# Fitting an antibody to a helical surface of mixed chemistry

The helical site on this plasmid stabilisation system protein from Methylomusa anaerophila posed a problem of mixed chemistry. Exposed aliphatic side chains lay among carboxylates and glutamines, so an antibody Fv had to cover nonpolar patches without stranding the polar groups beside them. All structures and binding effects described here were computed, and none was measured in a laboratory.

Target sequence: MVRYKLLIRKGALRQLESIVDYIAQDRPQVAQLQADKILDTIQLLDEFPFMGPITRDPKLAKKNYRVLPVEEYLVLYLINEDEDTVIVERILSAKQYSYYL

Starting Fv: VH: EVQLQESGPSLVKPSQTLSLTCSVTGDSIEGVFWSWIRKFPGNKLEYMGYILSKDNIKYHPSLKSRISITRDTSKNQHYLQLSSVTTEDTATYYCANFSYGYWGEGTLVTVSA VL: DIVLTQSPATLSVTPGDSVSLSCRASQSVDIFFHWYQQKSHESPRLLIKYATTLQSGIPSRFSGSGSGTDFTLSINSVETEDFGMYFCQQSYNNVWTFGGGTKLEIK

In silico complex, binder last:
Amino acid sequence: MVRYKLLIRKGALRQLESIVDYIAQDRPQVAQLQADKILDTIQLLDEFPFMGPITRDPKLAKKNYRVLPVEEYLVLYLINEDEDTVIVERILSAKQYSYYL
Amino acid sequence: EVQLQESGPSLVKPSQTLSLTCSVTGDSIEGVFWSWIRKFPGNKLEYMGYILSKDNIKYHPSLKSRISITRDTSKNQHYLQLSSVTTEDTATYYCANFSYGYWGEGTLVTVSA
Amino acid sequence: DIVLTQSPATLSVTPGDSVSLSCRASQSVDIFFHWYQQKSHESPRLLIKYATTLQSGIPSRFSGSGSGTDFTLSINSVETEDFGMYFCQQSYNNVWTFGGGTKLEIK
């Protein structure tokens, strides 16, 4: 069984921080829970890199981008099979980017 | 694997400022909620404060007049400053990230004349 | 501050016993409640988050239950590496607090 390395782009980390900051304006404990759910789901990609389907966005689908919904959010990622690496590119609002699904 | 390491002086005199650095290394998912915790003699644990984001930092109210938590993301470090220390601040100081479930190794800081 | 009261203060058991550790909050913390282990000469580690969720890498003999004010950490068939201190922690409000700890020791 091959375990994939996980890389999260700095841009995706800033998007996660923005999500946390938005929620935490009123409810810091909910922000923590939401961040942990997103990160726990990303962690599963080390064993199940293909669990997210190819995005429905035609431009990103050509580049084999995959999308993984996590409640109100989605994780947009790529797989480099030659390097056994998952690259998380973006963490986005599922409502705003529902057409990726 | 994320690794957390505290560094700074092991002995500080009363009335001085305690300054500690947390260095984060390794292949890891970088998270939010970087925090400082201390363990007093007798196994009492206290959350000192945590960073939610760049400009959103929460401090324990008993410390808020004396504490500063900051970070330098380019160095992958965050910092604790605690001013006007007394012998009551003698403790083992830990940095932690809740998302990783790990704490650093901890560093004993003694406040003594 | 939300006070977390752990009981018992010390629990003496033989390896293979099943045990439960209790923590009570002075007010409801909903599910924003967590359990940590600290073995001798080691740093604390997270065992259970959000009352019932087992942290990745923690053996399945550990489980958590409860919500609101009364929480339980259960260890099914204690192993020799499980002896040490156990702390509960709440993150319900901006002032995160720990319980006083329970020492799990060999009988």

Heavy- and light-chain residues carry H: and L:, and target residues have no prefix. Numbering is sequential along each chain, not by an antibody scheme. Each trial modified the incumbent, the best design so far, and was compared with it.

## Trial 1

L:F32S/L:Y50N greatly reduced predicted binding. In CDR-L1, L:Phe32 had rested on Gln29, while L:Tyr50 of CDR-L2 had covered Leu33 and Asp36 and hydrogen-bonded to Asp36 and the Gln32 backbone. Without these rings no reliable complex was modelled, perhaps because small polar groups could not replace their surface. The starting design stayed.

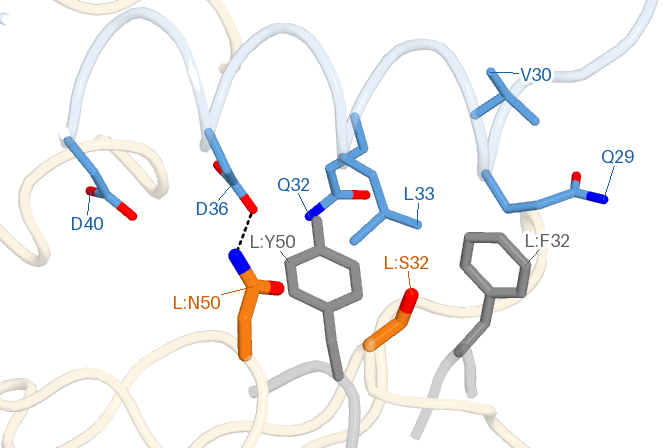
L:Y50N and L:F32S near Gln29, Gln32, Leu33 and Asp36, with old side chains gray, new ones orange and target residues blue. Dashes in these pictures mark polar contacts in a single prediction; the description keeps to bonds found in a majority of the models.

## Trial 2

H:E30L/H:F33Y/L:Y92N was predicted to be beneficial and became the incumbent. In CDR-H1, H:Glu30 had lain against Leu13; leucine instead found Ile8 and Leu39, a natural hydrophobic match. H:Tyr33 preserved the phenylalanine's packing on Gln32, added Val20 and hydrogen-bonded to the Gln32 backbone. Position L:92 only grazed Gln29 either way. The heavy-chain edits offered the likelier explanation, though neither was isolated.

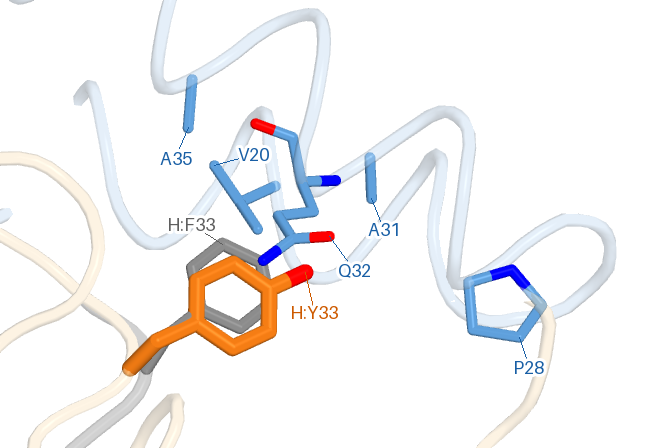
H:F33Y beside Val20, Ala31, Gln32 and Ala35.

## Trial 3

With H:L52F/H:F98D/H:S99K, predicted binding improved again, and all were retained. H:Phe52 extended the leucine's CDR-H2 contacts from Val20 and Asp21 to Glu17. In CDR-H3, H:Asp98 surrendered the ring's packing on Gln32 and Asp36, but H:Lys99 replaced a hydrogen bond to Asp36 with packing there and a salt bridge to Asp40, suiting this acidic patch. Meanwhile H:Leu30 moved from Ile8 and Leu39 to Lys10, and the H:Gly31 backbone bonded to Glu17.

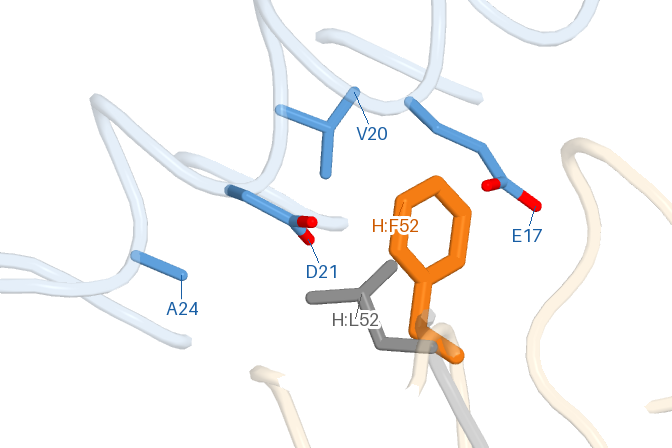
H:L52F with Glu17, Val20, Asp21 and Ala24.

## Trial 4

H:K54E/L:N93S was computed to be favorable and was carried forward. Neither position, in CDR-H2 and CDR-L3 respectively, touched the target consistently before or after, so the contacts left this gain unexplained.

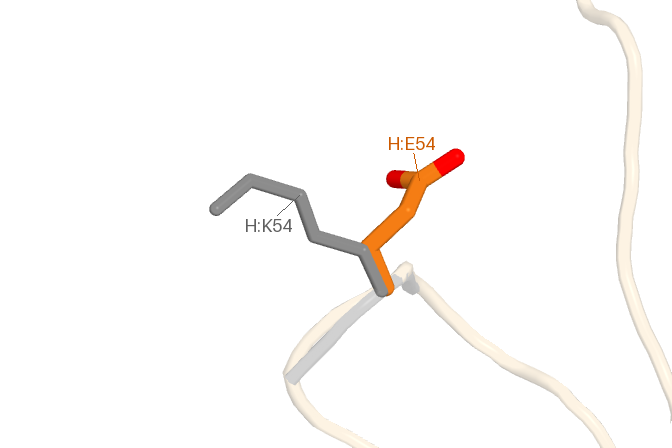
H:K54E, with no target residue close enough to draw.

## Trial 5

H:L30H/H:S53I/L:S91Y was expected to give a much weaker binder and was dropped. H:Leu30 had nestled against Lys10, Leu13, Arg14 and Glu17, whereas histidine met Gln43 in a shifted pose. H:Ile53 traded the serine's hydrogen bond to Asp21 for packing on Leu13, Leu16 and Glu17. L:Tyr91 made a backbone hydrogen bond to Gln32, but the new contacts evidently did not compensate.

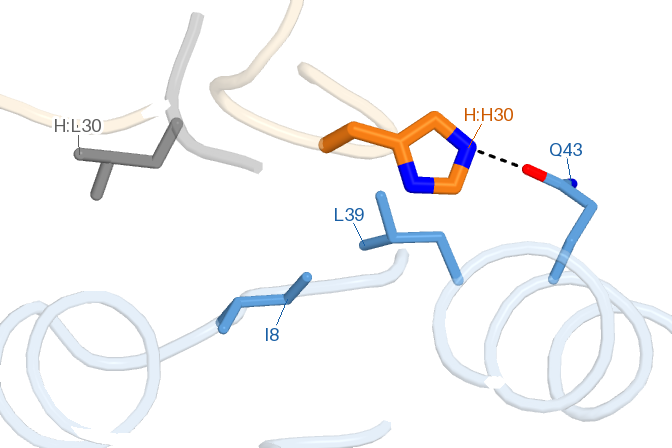
H:L30H near Ile8, Leu39 and Gln43, with the old binder superimposed on the new pose.

## Trial 6

Predicted binding fell sharply with H:G31S/H:Y50S/L:S91N, leaving the incumbent in place. H:Ser31 lacked the glycine's backbone bond to Glu17, and H:Ser50 lost the tyrosine's faint contact with Pro28. L:Asn91 hydrogen-bonded to Gln32, but heavy-chain packing on Lys10, Val20 and Asp21 was eroded. Glycine may have allowed a loop shape that a side chain disfavored.

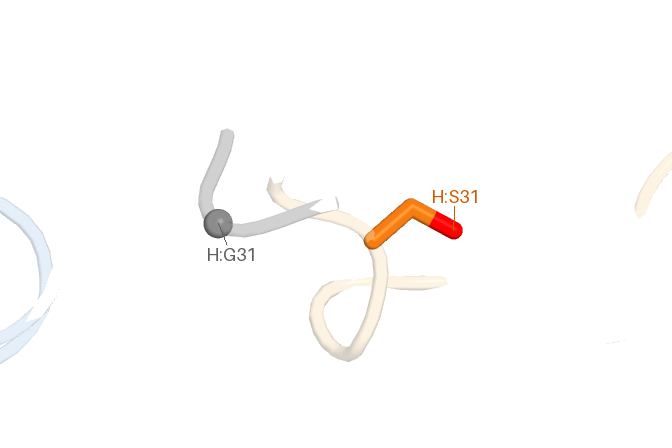
H:G31S, with the old binder overlaid on the new pose and no target residue within drawing range.

## Trial 7

H:V32M/H:F52W/H:Y100W was predicted to be strongly deleterious and was discarded. H:Met32, like valine, merely brushed Leu39. H:Trp52 gave up Asp21 but added Leu16, Ala35 and a hydrogen bond to the Glu17 backbone, while H:Trp100 settled on Leu39 and Gln43. Although H:Lys99 lost Leu39, these richer contacts did not readily explain so large a loss.

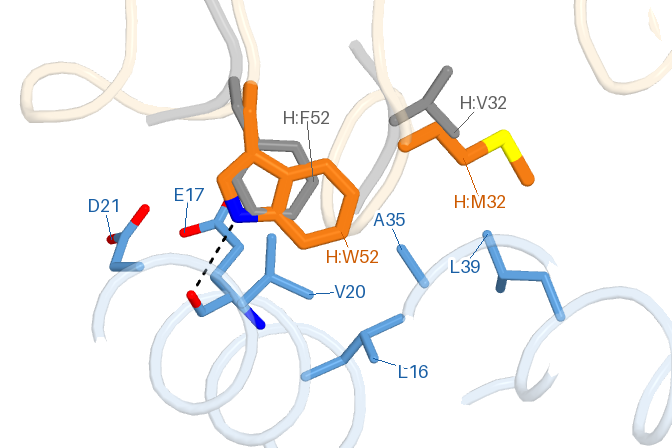
H:F52W and H:V32M among Leu16, Glu17, Val20, Asp21, Ala35 and Leu39.

## Trial 8

H:L30S/H:Y100D/L:S91K was expected to reduce affinity severely and was not kept. Serine made none of the contacts of H:Leu30, H:Asp100 lost the tyrosine's glancing touch on Gln43, and L:Lys91 remained marginal to Gln29 and Gln32. The pose shifted, taking L:Trp96 off Gln32 and H:Lys99 off Asp36. Losing the leucine's nonpolar surface was one plausible cause.

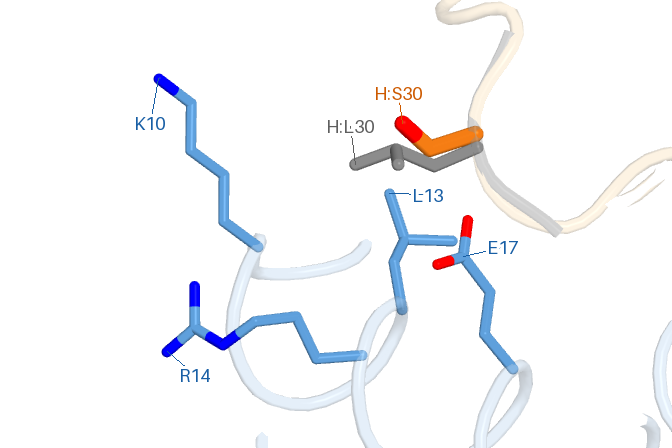
H:L30S opposite Lys10, Leu13, Arg14 and Glu17.

## Trial 9

Predicted binding was reduced by H:D98T/H:K99N/L:F33L, so the incumbent held. Position H:98 still only skimmed Gln32, and L:33 had no persistent contact in either form. H:Asn99 hydrogen-bonded to Asp36 but lost the lysine's Leu39 packing and Asp40 salt bridge, suggesting that length and charge both helped. L:Lys49 switched from Asp36 to Asp40.

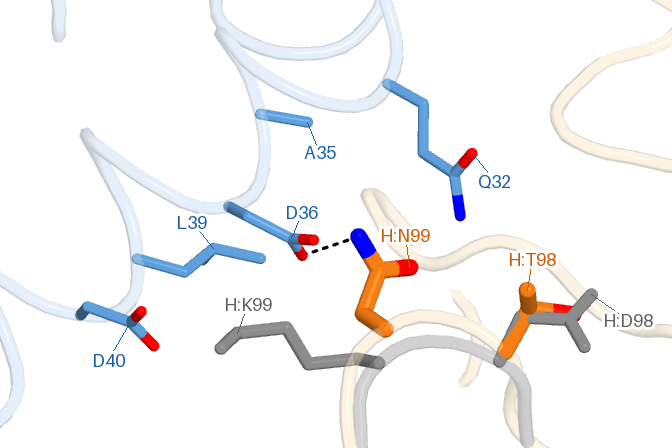
H:K99N and H:D98T near Gln32, Asp36, Leu39 and Asp40.

## Trial 10

H:L30I/H:G31R/H:Y50E was computed to be highly unfavorable and was set aside. In a displaced pose, H:Ile30 left the leucine's site and scarcely reached Gln43. H:Arg31 lost the backbone bond to Glu17 and formed no salt bridge in return, although H:Glu50 hydrogen-bonded to Gln32. Branching at H:30 or bulk at H:31 may have unseated the loop.

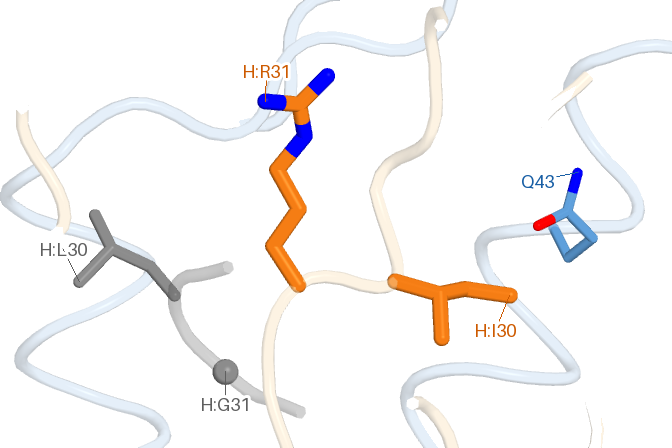
H:L30I and H:G31R near Gln43, with the old binder placed on the new pose.

## Trial 11

H:L30V/L:Y50R/L:S91D greatly reduced predicted binding and was rejected. No dependable pose emerged, so the new contacts were unknown. The edits shortened the leucine on Leu13, removed the ring on Leu33 and Asp36, and introduced a charge near Gln29 and Gln32. Arginine's potential attraction to Asp36 did not rescue the combination.

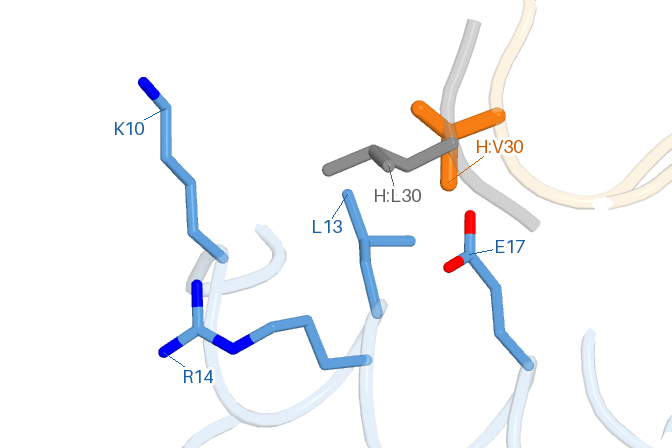
H:L30V with Lys10, Leu13, Arg14 and Glu17.

## Trial 12

A much weaker binder was expected from H:G31E/H:S53T, which went no further. H:Thr53 preserved the hydrogen bond to Asp21 and added packing on Glu17. H:Glu31, however, lost the backbone bond to Glu17, and neighboring H:Leu30 came away from Lys10 and Leu13. That made the glycine replacement the likelier culprit, possibly aggravated by repulsion between glutamates.

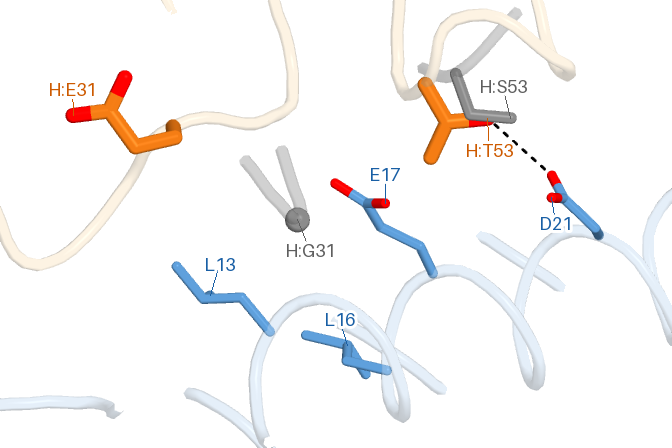
H:S53T and H:G31E beside Leu13, Leu16, Glu17 and Asp21.

## Trial 13

H:F52L/H:K99S, which restored the starting residues, was predicted to be deleterious, and the incumbent remained. H:Leu52 touched Glu17, Val20 and Asp21, just as phenylalanine had. H:Ser99 regained its hydrogen bond to Asp36 but lost Leu39 and the Asp40 salt bridge. As in trial 9, the contacts pointed to the lysine, without isolating it.

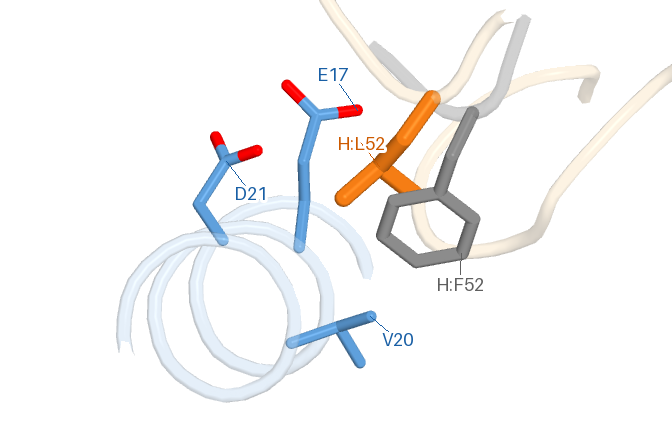
H:F52L against Glu17, Val20 and Asp21.

## Trial 14

H:L30F/H:Y50L/H:S53F was expected to reduce affinity greatly and was abandoned. The pose changed, with H:Phe30 leaving the Leu13 patch for Gln43 and H:Leu50 losing touch with Pro28. H:Phe53 exchanged the Asp21 hydrogen bond for packing on Leu16, Glu17 and Val20. Echoing trial 5, extra bulk at H:30 and H:53 seemed to relocate the heavy chain.

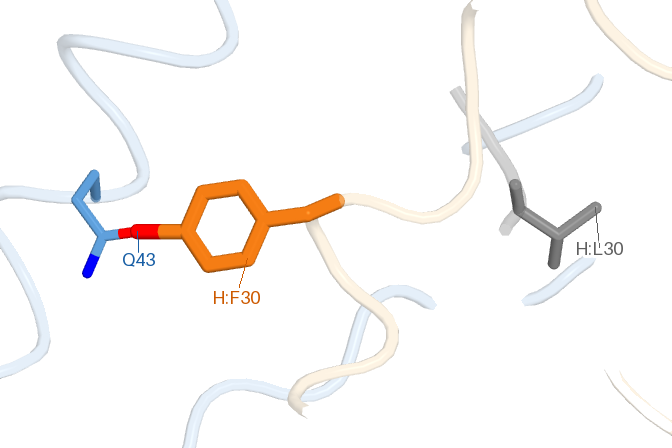
H:L30F beside Gln43, with the old binder superimposed on the new pose.

## Trial 15

H:Y50G/H:K99F/L:S91L was computed to be very unfavorable, and nothing was retained. H:Phe99 lay on Leu39, Asp40 and Gln43 but could not offer the carboxylate a countercharge. H:Gly50 made no stable contact, L:Leu91 only grazed Gln29, and H:Gly31 lost its bond to Glu17. Despite its slight target contact, H:Tyr50 may have supported the surrounding loops.

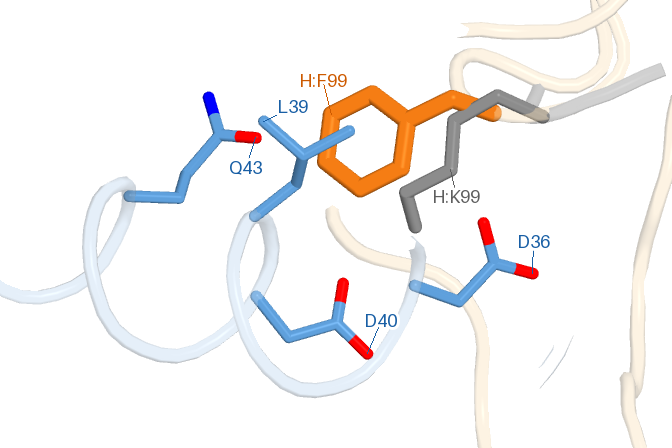
H:K99F among Asp36, Leu39, Asp40 and Gln43.

## Trial 16

Predicted binding dropped steeply with H:S28N/L:Y50Q/L:N92P, and the incumbent stood. H:Asn28 made firmer contact with Leu13, and L:Pro92 gained packing and a backbone hydrogen bond at Gln29. Yet L:Gln50 hardly reached Leu33 and lost Asp36. Together with trials 1 and 11, this suggested that a polar group could not stand in for the tyrosine.

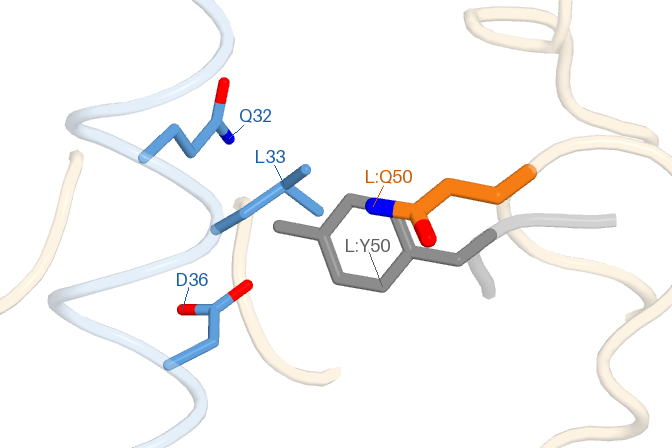
L:Y50Q near Gln32, Leu33 and Asp36.

## Trial 17

H:S28Y/H:L30F/H:G31A was predicted to be severely deleterious and was not adopted. H:Tyr28 found no lasting partner, and H:Phe30 left the leucine's site for Ile8, Leu39 and Ile42. H:Ala31 lacked the backbone bond to Glu17. Reaching a hydrophobic patch apparently did not repay disturbing CDR-H1.

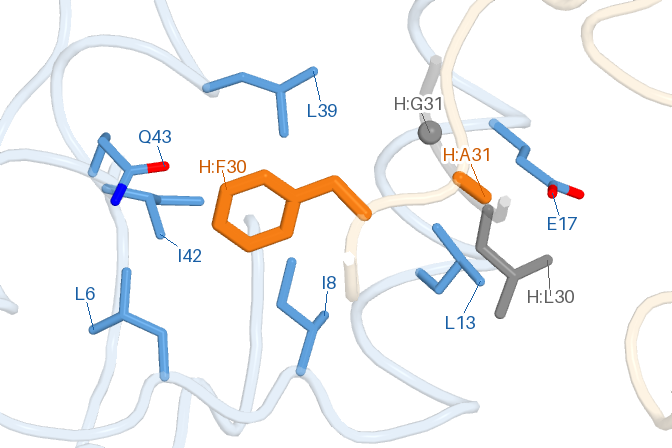
H:L30F and H:G31A with Ile8, Leu13, Glu17, Leu39 and Ile42, the old binder overlaid on the new pose.

## Trial 18

H:F52Y/H:D55R/H:K58H was expected to enhance affinity and became the incumbent. H:Asp55 had sat close to the like-charged Asp21; arginine formed a salt bridge there instead. H:Tyr52 kept Glu17 and Val20 while releasing Asp21, position H:58 stayed out of steady contact, and L:Asn94 gained Pro28. Turning repulsion into attraction was the most plausible benefit, though it was not tested alone.

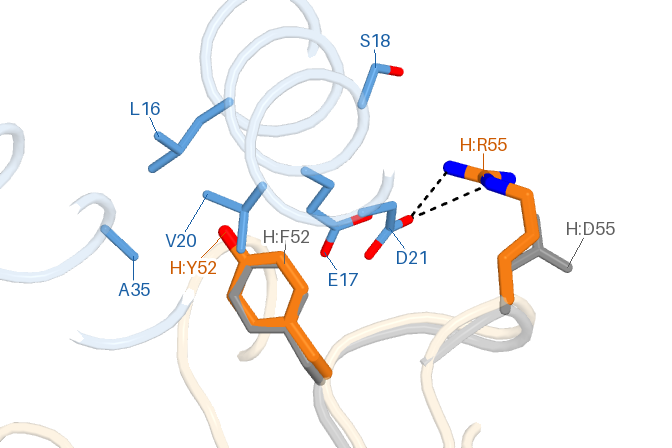
H:F52Y and H:D55R around Glu17, Val20 and Asp21.

## What the target wanted

The trial 18 design was best overall, combining the edits from trials 2, 3, 4 and 18. Its interface was confidently modelled, and it was expected to be a much stronger binder than the start.

Final Fv: VH: EVQLQESGPSLVKPSQTLSLTCSVTGDSILGVYWSWIRKFPGNKLEYMGYIYSERNIHYHPSLKSRISITRDTSKNQHYLQLSSVTTEDTATYYCANDKYGYWGEGTLVTVSA VL: DIVLTQSPATLSVTPGDSVSLSCRASQSVDIFFHWYQQKSHESPRLLIKYATTLQSGIPSRFSGSGSGTDFTLSINSVETEDFGMYFCQQSNSNVWTFGGGTKLEIK

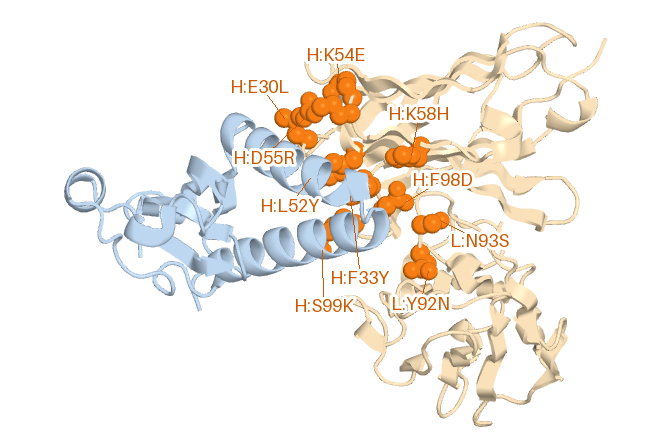
The final complex, with the target pale blue, the binder pale orange and side chains differing from the start as orange spheres.

The predictions favored leucine at H:30 against Lys10, Leu13 and Arg14, followed by glycine at H:31 with its backbone bonded to Glu17. They favored aromatic rings along the helices: H:Tyr33 and H:Tyr52 over Val20, L:Phe32 and L:Tyr50 over Leu33, and the unvaried L:Trp96 on Gln32.

The target's carboxylates were best met by donors and positive charges. Asp21 engaged H:Ser53, H:Arg55 and H:Asn56; Glu17 paired with framework H:Arg71; Asp36 took L:Tyr50 and framework L:Lys49; and Asp40 paired with H:Lys99.

Because edits came in groups, individual preferences remained inferences. With that caveat, the predictions argued against replacing H:Leu30, H:Gly31, H:Lys99 or L:Tyr50, against bulk at H:53, and against an acid facing Asp21. They also favored leaving the lightly engaged H:Tyr50 and L:Ser91 alone, and avoiding extra packing that came at the cost of the established pose.